The target is an HK97 gp10 family phage protein from Pseudomonadota.

Target sequence: MVARAIDTRQLIWLLAQHLRNLAIEEAPVGPTSARHKHTQLRGSIEAHTLSDTEAVVGTNLHYARAVHDGAVIRPKRAKALVFPAPAGWGGPMIKNTNLAVARKVTIKPNPYLARAAARFASEPLPPFIRERVGEDVARALEANFKRLGLEVKRS

Starting minibinder: MYVKLNAKRNPQFLQLRLILLLDAGGDEDLKKIFEIFKILKKSKNKKIRDFAKSVAEEYFGVDLDEDDEEIWKKGVEELRRRFRRR

Predicted structure:
Amino acid sequence: MVARAIDTRQLIWLLAQHLRNLAIEEAPVGPTSARHKHTQLRGSIEAHTLSDTEAVVGTNLHYARAVHDGAVIRPKRAKALVFPAPAGWGGPMIKNTNLAVARKVTIKPNPYLARAAARFASEPLPPFIRERVGEDVARALEANFKRLGLEVKRS
Amino acid sequence: MYVKLNAKRNPQFLQLRLILLLDAGGDEDLKKIFEIFKILKKSKNKKIRDFAKSVAEEYFGVDLDEDDEEIWKKGVEELRRRFRRR
Repeated sequence: MVARAIDTRQLIWLLAQHLRNLAIEEAPVGPTSARHKHTQLRGSIEAHTLSDTEAVVGTNLHYARAVHDGAVIRPKRAKALVFPAPAGWGGPMIKNTNLAVARKVTIKPNPYLARAAARFASEPLPPFIRERVGEDVARALEANFKRLGLEVKRS
Repeated sequence: MYVKLNAKRNPQFLQLRLILLLDAGGDEDLKKIFEIFKILKKSKNKKIRDFAKSVAEEYFGVDLDEDDEEIWKKGVEELRRRFRRR
């Protein structure tokens, strides 16, 4: 059986899939009462090939930037924010509900895409890439990734 | 929000890409191959430029110091010949 030659579009796609897997691993899986919010974040992370040399990995969820960069959220018109209470919430709640009440919500930065990019640049390529391209090519790619300078883009 | 992986002008990635295209490419890759040569022949790194010149001479008998038009004419004929012999 002659091994199929990998073209460069396939190579970029495989690299993008690896970066996507790292981003999914880094993305938070929170124990919040909206317990599937962070599962939705992980499930929303996609990889797209733009050319034979370019790809993007990211998410279009509206709250993704706030999770990544952090945020301080204040009510615009109401007296308070109302949201599903996270585990260990000791503050005010709406009676007979699991809804927390707060005058502001502070989201601590959790830069999951930046961590994924750092891991991509520093960690060995996974077996599914190594097996496809061979060890010599994999090591050549690994040696080059420190020089790529991956950047997180906010839109 | 996203992370962009961009190897478009990374010379070491382009060296690898060029080798893969020459080994397993076909007529549909000819433009890609010559775009890579254009980039590599202008690299600030002498080793990269020397690599590109050596590959062009070895695979097509082409001097990369010639005009791009002449490189293309000579190179496409030789590349098609090599691709068909595989």

Every structure here is predicted, and every outcome is computed from those models rather than measured.

## Trial 1: K4R

Does arginine differ from lysine in the binder's first strand? With K4R, predicted binding is essentially unchanged, so the starting design remains the parent sequence. Either side chain forms a salt bridge with target E54 and touches V56, which may explain the tie, although a backbone hydrogen bond to target E151 is lost.

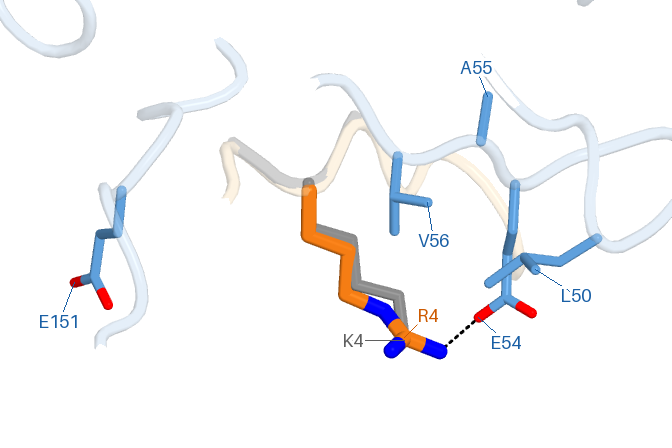
K4R near target E54 and V56, with the old side chain gray, the new one orange and target residues blue. The close-ups each come from a single predicted structure, whose polar contacts are dashed; the text counts only contacts that most of the models share.

## Trial 2: M1L and V3L

What do two leucines do in this strand? M1L with V3L ranks about level and is not kept. Both positions retain their backbone bonds to target T59 and V57 and still touch target L113, suggesting some latitude in hydrophobic shape.

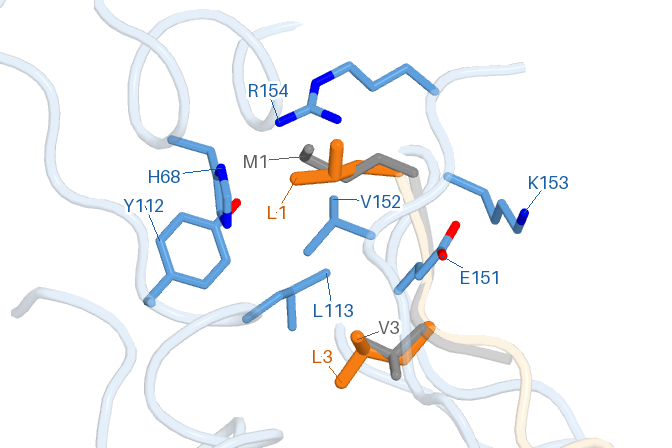
M1L and V3L near target H68, Y112, L113 and V152.

## Trial 3: K32T

How much does a charge on the binder's second helix matter? K32T leaves predicted affinity about the same, and the parent sequence stands. Threonine gives up the salt bridge to target D52 and finds no lasting replacement, so that bridge appears dispensable.

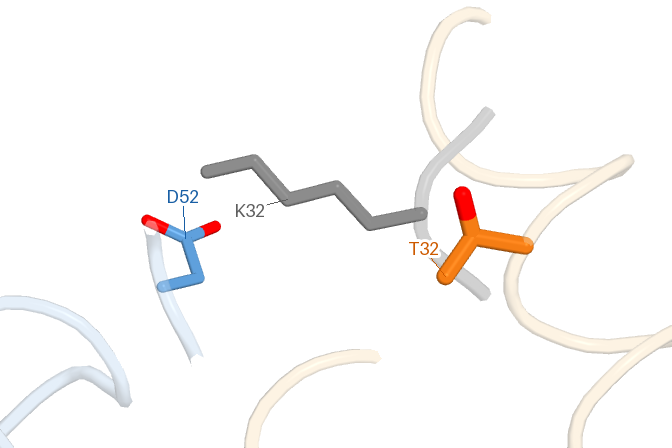
K32T near target D52.

## Trial 4: F13T

Can threonine replace an aromatic ring on the first helix? F13T ranks lower and is dropped. Binder F13 rests against target L11 and I12, a hydrophobic patch that a small polar residue probably covers poorly. The variant cannot be placed reliably, so its contacts are unknown.

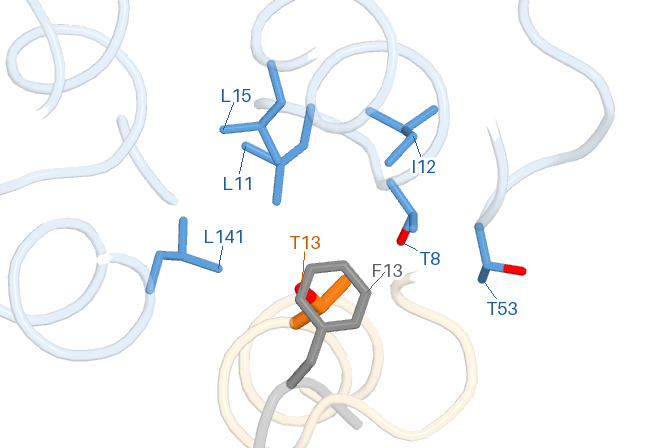
F13T near target L11, I12 and L15.

## Trial 5: V3D and K4R

What happens with an acid beside arginine in the strand? V3D with K4R is disfavored by the calculation and set aside. Binder V3 sits among target L19, L113 and L150, and the variant has no dependable pose. Since K4R alone is neutral, the likely cause is the cost of burying aspartate among leucines.

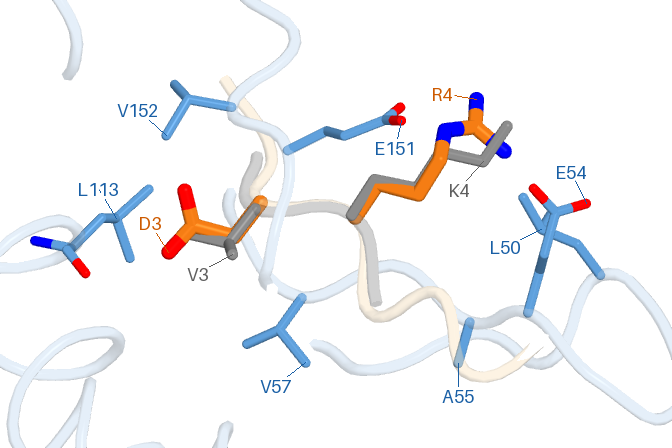
V3D and K4R near target E54, V57 and L113.

## Trial 6: L5N and R17T

How do small polar residues fare in the strand and first helix? Predicted binding is reduced by L5N with R17T, and neither is kept. Binder L5 contacts target L15, F120 and L150, while binder R17 bonds to target T8 and D52. Losing either the hydrophobic packing or the polar bonds could matter, and the variant's placement is uncertain.

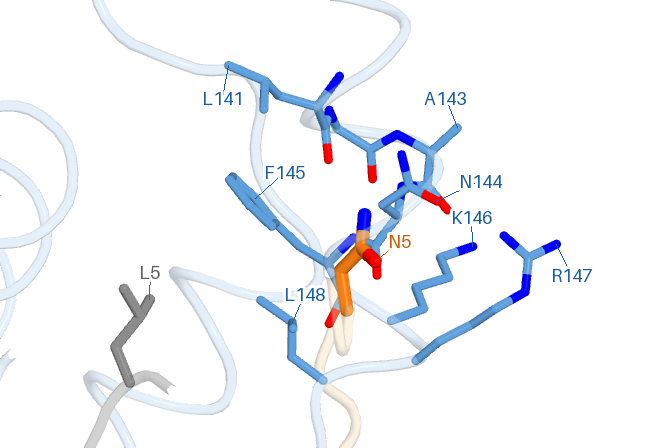
L5N, overlaid on the parent sequence's pose, near target L141, F145 and L148.

## Trial 7: M1L and N10R

What follows from leucine at the strand's tip and arginine in the loop? M1L with N10R ranks below the parent sequence, which stays. Binder N10 lies against target L148, where a long, charged residue may fit badly. M1L is tolerated alongside V3L, which casts suspicion on N10R, but no trustworthy pose confirms this.

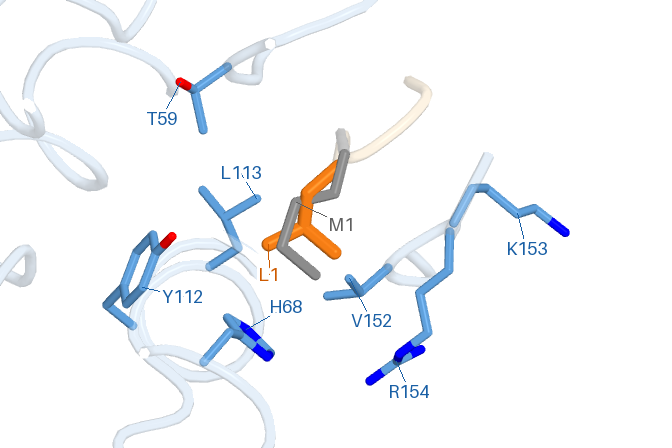
M1L near target T59, H68 and L113.

## Trial 8: L5K and K8R

Do basic replacements suit the strand and loop? Predicted affinity is lower for L5K with K8R, so both are discarded. K8R preserves the charge beside target E54, whereas L5K brings charge to hydrophobic target L15 and F120. The latter seems more disruptive, though the edits are not separated and the new contacts are unresolved.

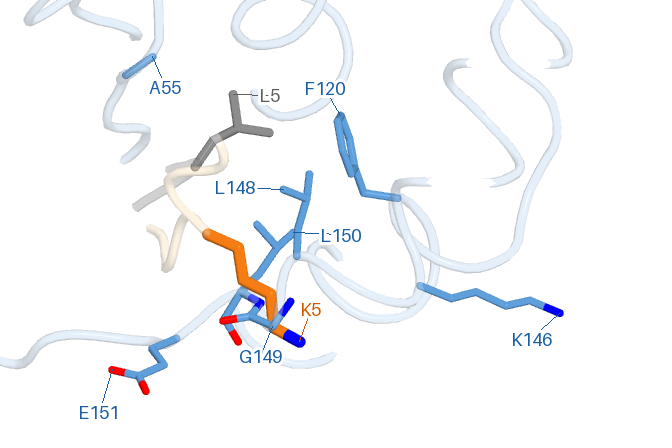
L5K, overlaid on the parent sequence's pose, near target A55, F120 and L150.

## Trial 9: L20H

What does histidine do in place of a first-helix leucine? L20H ranks far higher and becomes the parent sequence. Leucine only grazes target I6 and L11, while histidine settles against I6 and D7. Its polar ring plausibly suits this partly polar target loop. Binder I19 and D23 also gain contact with target A5, although binder R17 loses its hydrogen bond to target T8.

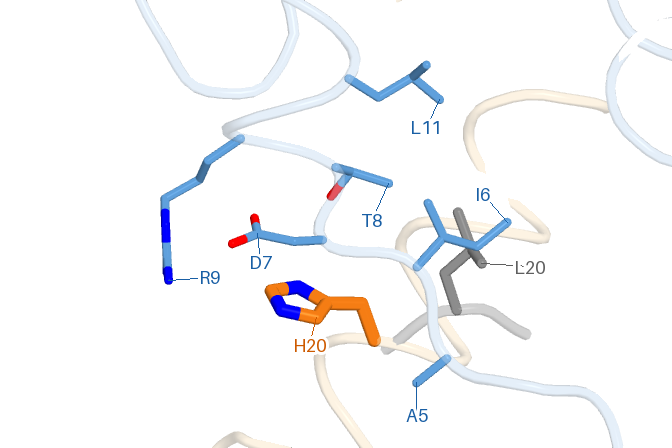
L20H near target I6, D7 and T8.

## Trial 10: I19L and I48Y

What comes of editing the first and third helices together? Predicted binding is greatly improved by I19L with I48Y, and both are carried forward. Binder I48 has no stable target contact, but the longer tyrosine reaches target N144 with a hydrogen bond. Binder position 19, meanwhile, loosens its contact with target A5. Tyrosine offers the more obvious explanation, though neither edit is tested alone.

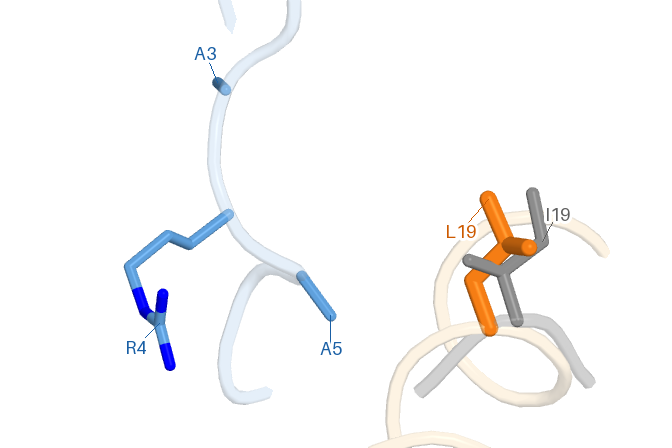
I19L near target A3, R4 and A5.

## Trial 11: N10S and H20L

What if the loop takes serine while position 20 returns to leucine? N10S with H20L is strongly disfavored by the calculation and is not adopted. In the parent sequence, N10 touches target N144 and H20 meets target I6 and D7. The variant's pose is unreliable, but reversing the gain from trial 9 is a probable cause.

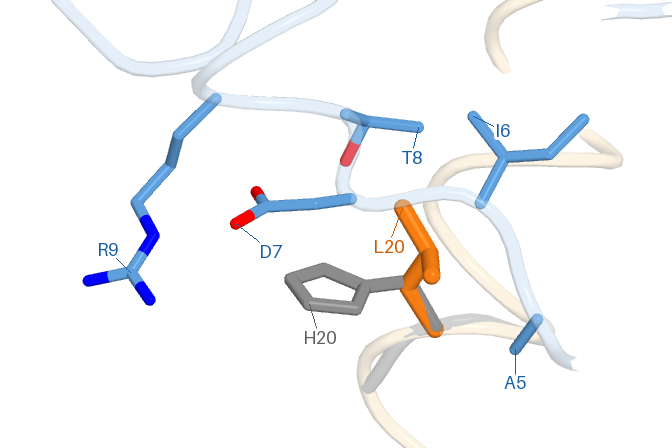
H20L, overlaid on the parent sequence's pose, near target I6, D7 and T8.

## Trial 12: A7M and N10S

How does that serine fare beside a loop methionine? A7M with N10S makes no appreciable difference to predicted binding, and the parent sequence stays. Methionine keeps the backbone bond to target T53 and adds contact with F145, while serine hydrogen-bonds to target N144. Losses elsewhere, including the backbone bond to target E151, may offset these gains. Serine's tolerance here further implicates H20L in trial 11.

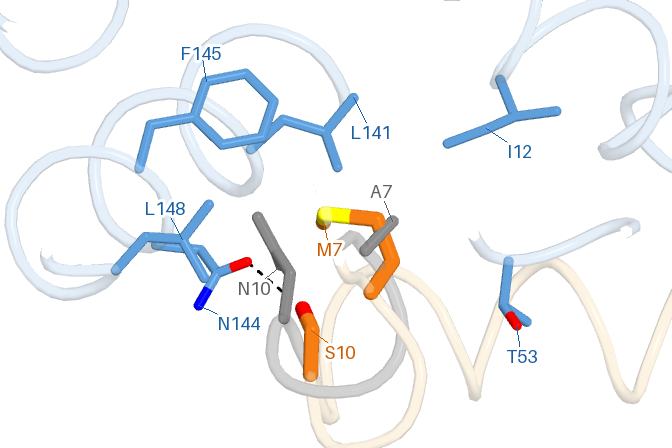
A7M and N10S near target T53, N144 and F145.

## Trial 13: L19R

Does charge matter at binder position 19? L19R ranks about the same and is not retained. Leucine only brushes target A5, and arginine only brushes target A3, suggesting a peripheral position with loose requirements.

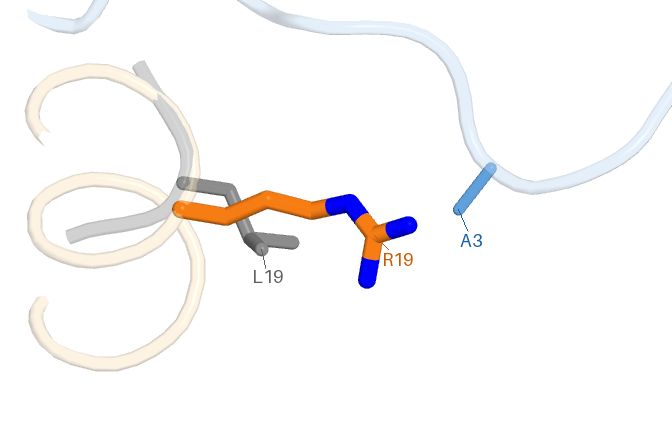
L19R near target A3.

## Trial 14: Y2L and V3L

Can adjacent leucines serve in the strand? Y2L with V3L lowers predicted affinity, so the parent sequence holds. The backbone bonds persist, but position 2 trades packing against target K153 for G58, and position 3 trades target L150 for V152. Given the tolerance of V3L in trial 2, losing the broad tyrosine ring may be the larger cost.

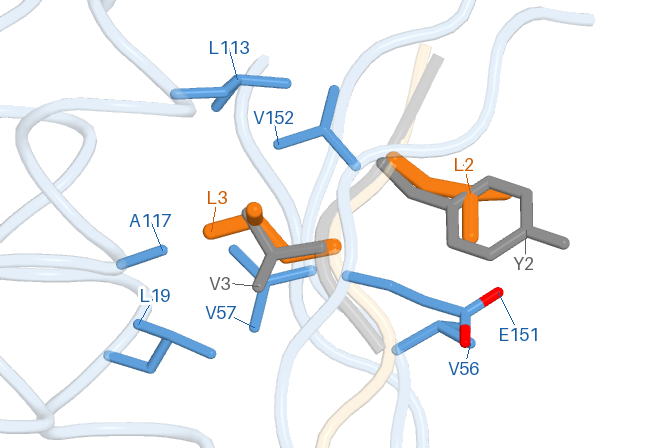
Y2L and V3L near target L19, V56, L113 and V152.

## Trial 15: K4V and K32E

What happens when two binder lysines are replaced? K4V with K32E ranks higher, and both enter the parent sequence. The salt bridges to target E54 and D52 disappear. Valine lies against target E54 and K153 and keeps the backbone bond to E151, while glutamate scarcely reaches target T53. Valine's preference for strands may help, and binder R9 and R17 gain hydrogen bonds to the target's L148 backbone and T8, respectively. Neither edit can be credited alone.

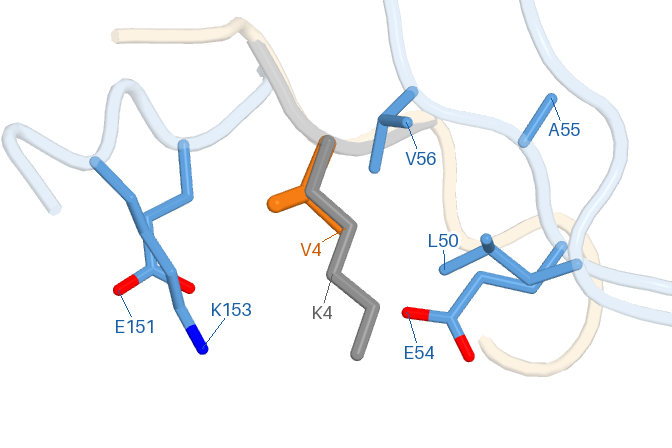
K4V near target E54, E151 and K153.

## Trial 16: F13D and R17T

How do shorter polar residues behave along the first helix? Predicted binding is sharply reduced with F13D and R17T, and both are dropped. Binder F13 nestles against target L11, I12 and L15, an unlikely home for aspartate. Threonine also cannot reproduce the salt bridge from binder R17 to target D52. Both may contribute, though no clear pose emerges.

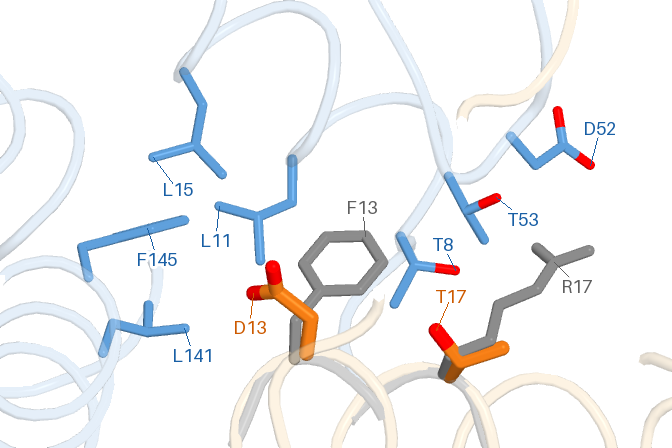
F13D and R17T, overlaid on the parent sequence's pose, near target T8, L11, L15 and D52.

## Trial 17: F13L and D23F

What about hydrophobic replacements on that helix? F13L with D23F ranks far lower and is not kept. Leucine retains target L11 and L15 and reaches L141, but loses T8, I12 and T53. Binder position 23 shifts from target A5 to target M1. Leucine may fill the ring's space incompletely, although D23F could share the blame.

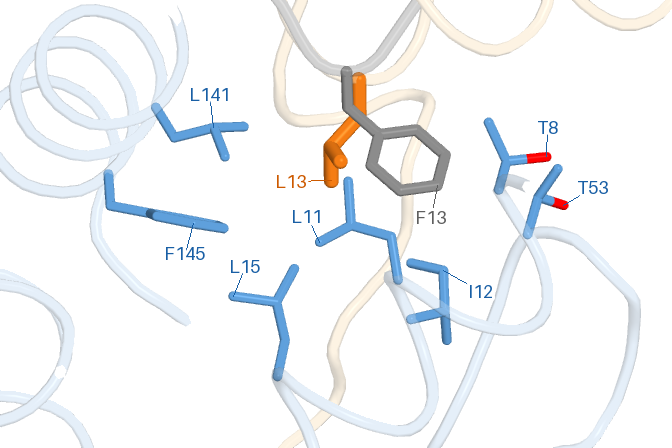
F13L near target L11, I12, L15 and L141.

## What the target wants

The top-ranked design carries K4V, I19L, L20H, K32E and I48Y. Its predicted affinity is far higher than the starting design's, and its interface is modelled with confidence.

Final sequence: MYVVLNAKRNPQFLQLRLLHLLDAGGDEDLKEIFEIFKILKKSKNKKYRDFAKSVAEEYFGVDLDEDDEEIWKKGVEELRRRFRRR

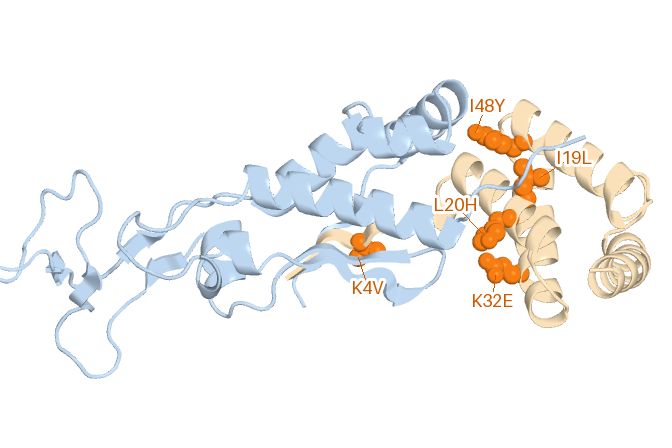
The final complex, with the target pale blue, the binder pale orange and side chains that differ from the start as orange spheres.

The predictions favor a binder strand that pairs through its backbone with target A55, V57 and T59 on one side and E151 and K153 on the other. Its side chains are best kept largely hydrophobic: methionine or leucine at 1, tyrosine at 2, valine at 3 and leucine at 5. Valine at 4 is favored together with glutamate at 32, so neither position appears to need a salt bridge.

On the binder's helices, the calculation prefers aromatic F13 against target L11, I12 and L15, and polar H20 beside target D7, hydrogen-bonding to T8. The best design also keeps basic R17 near target D52 and uses Y48 to reach target N144, though neither is tested alone. Binder position 19 appears permissive.

The changes to avoid are those found in lower-ranked variants, mostly as paired edits: polar or charged residues at binder positions 3 and 5, smaller replacements for F13, leucine at 2 or 20, arginine at 10 and possibly phenylalanine at 23.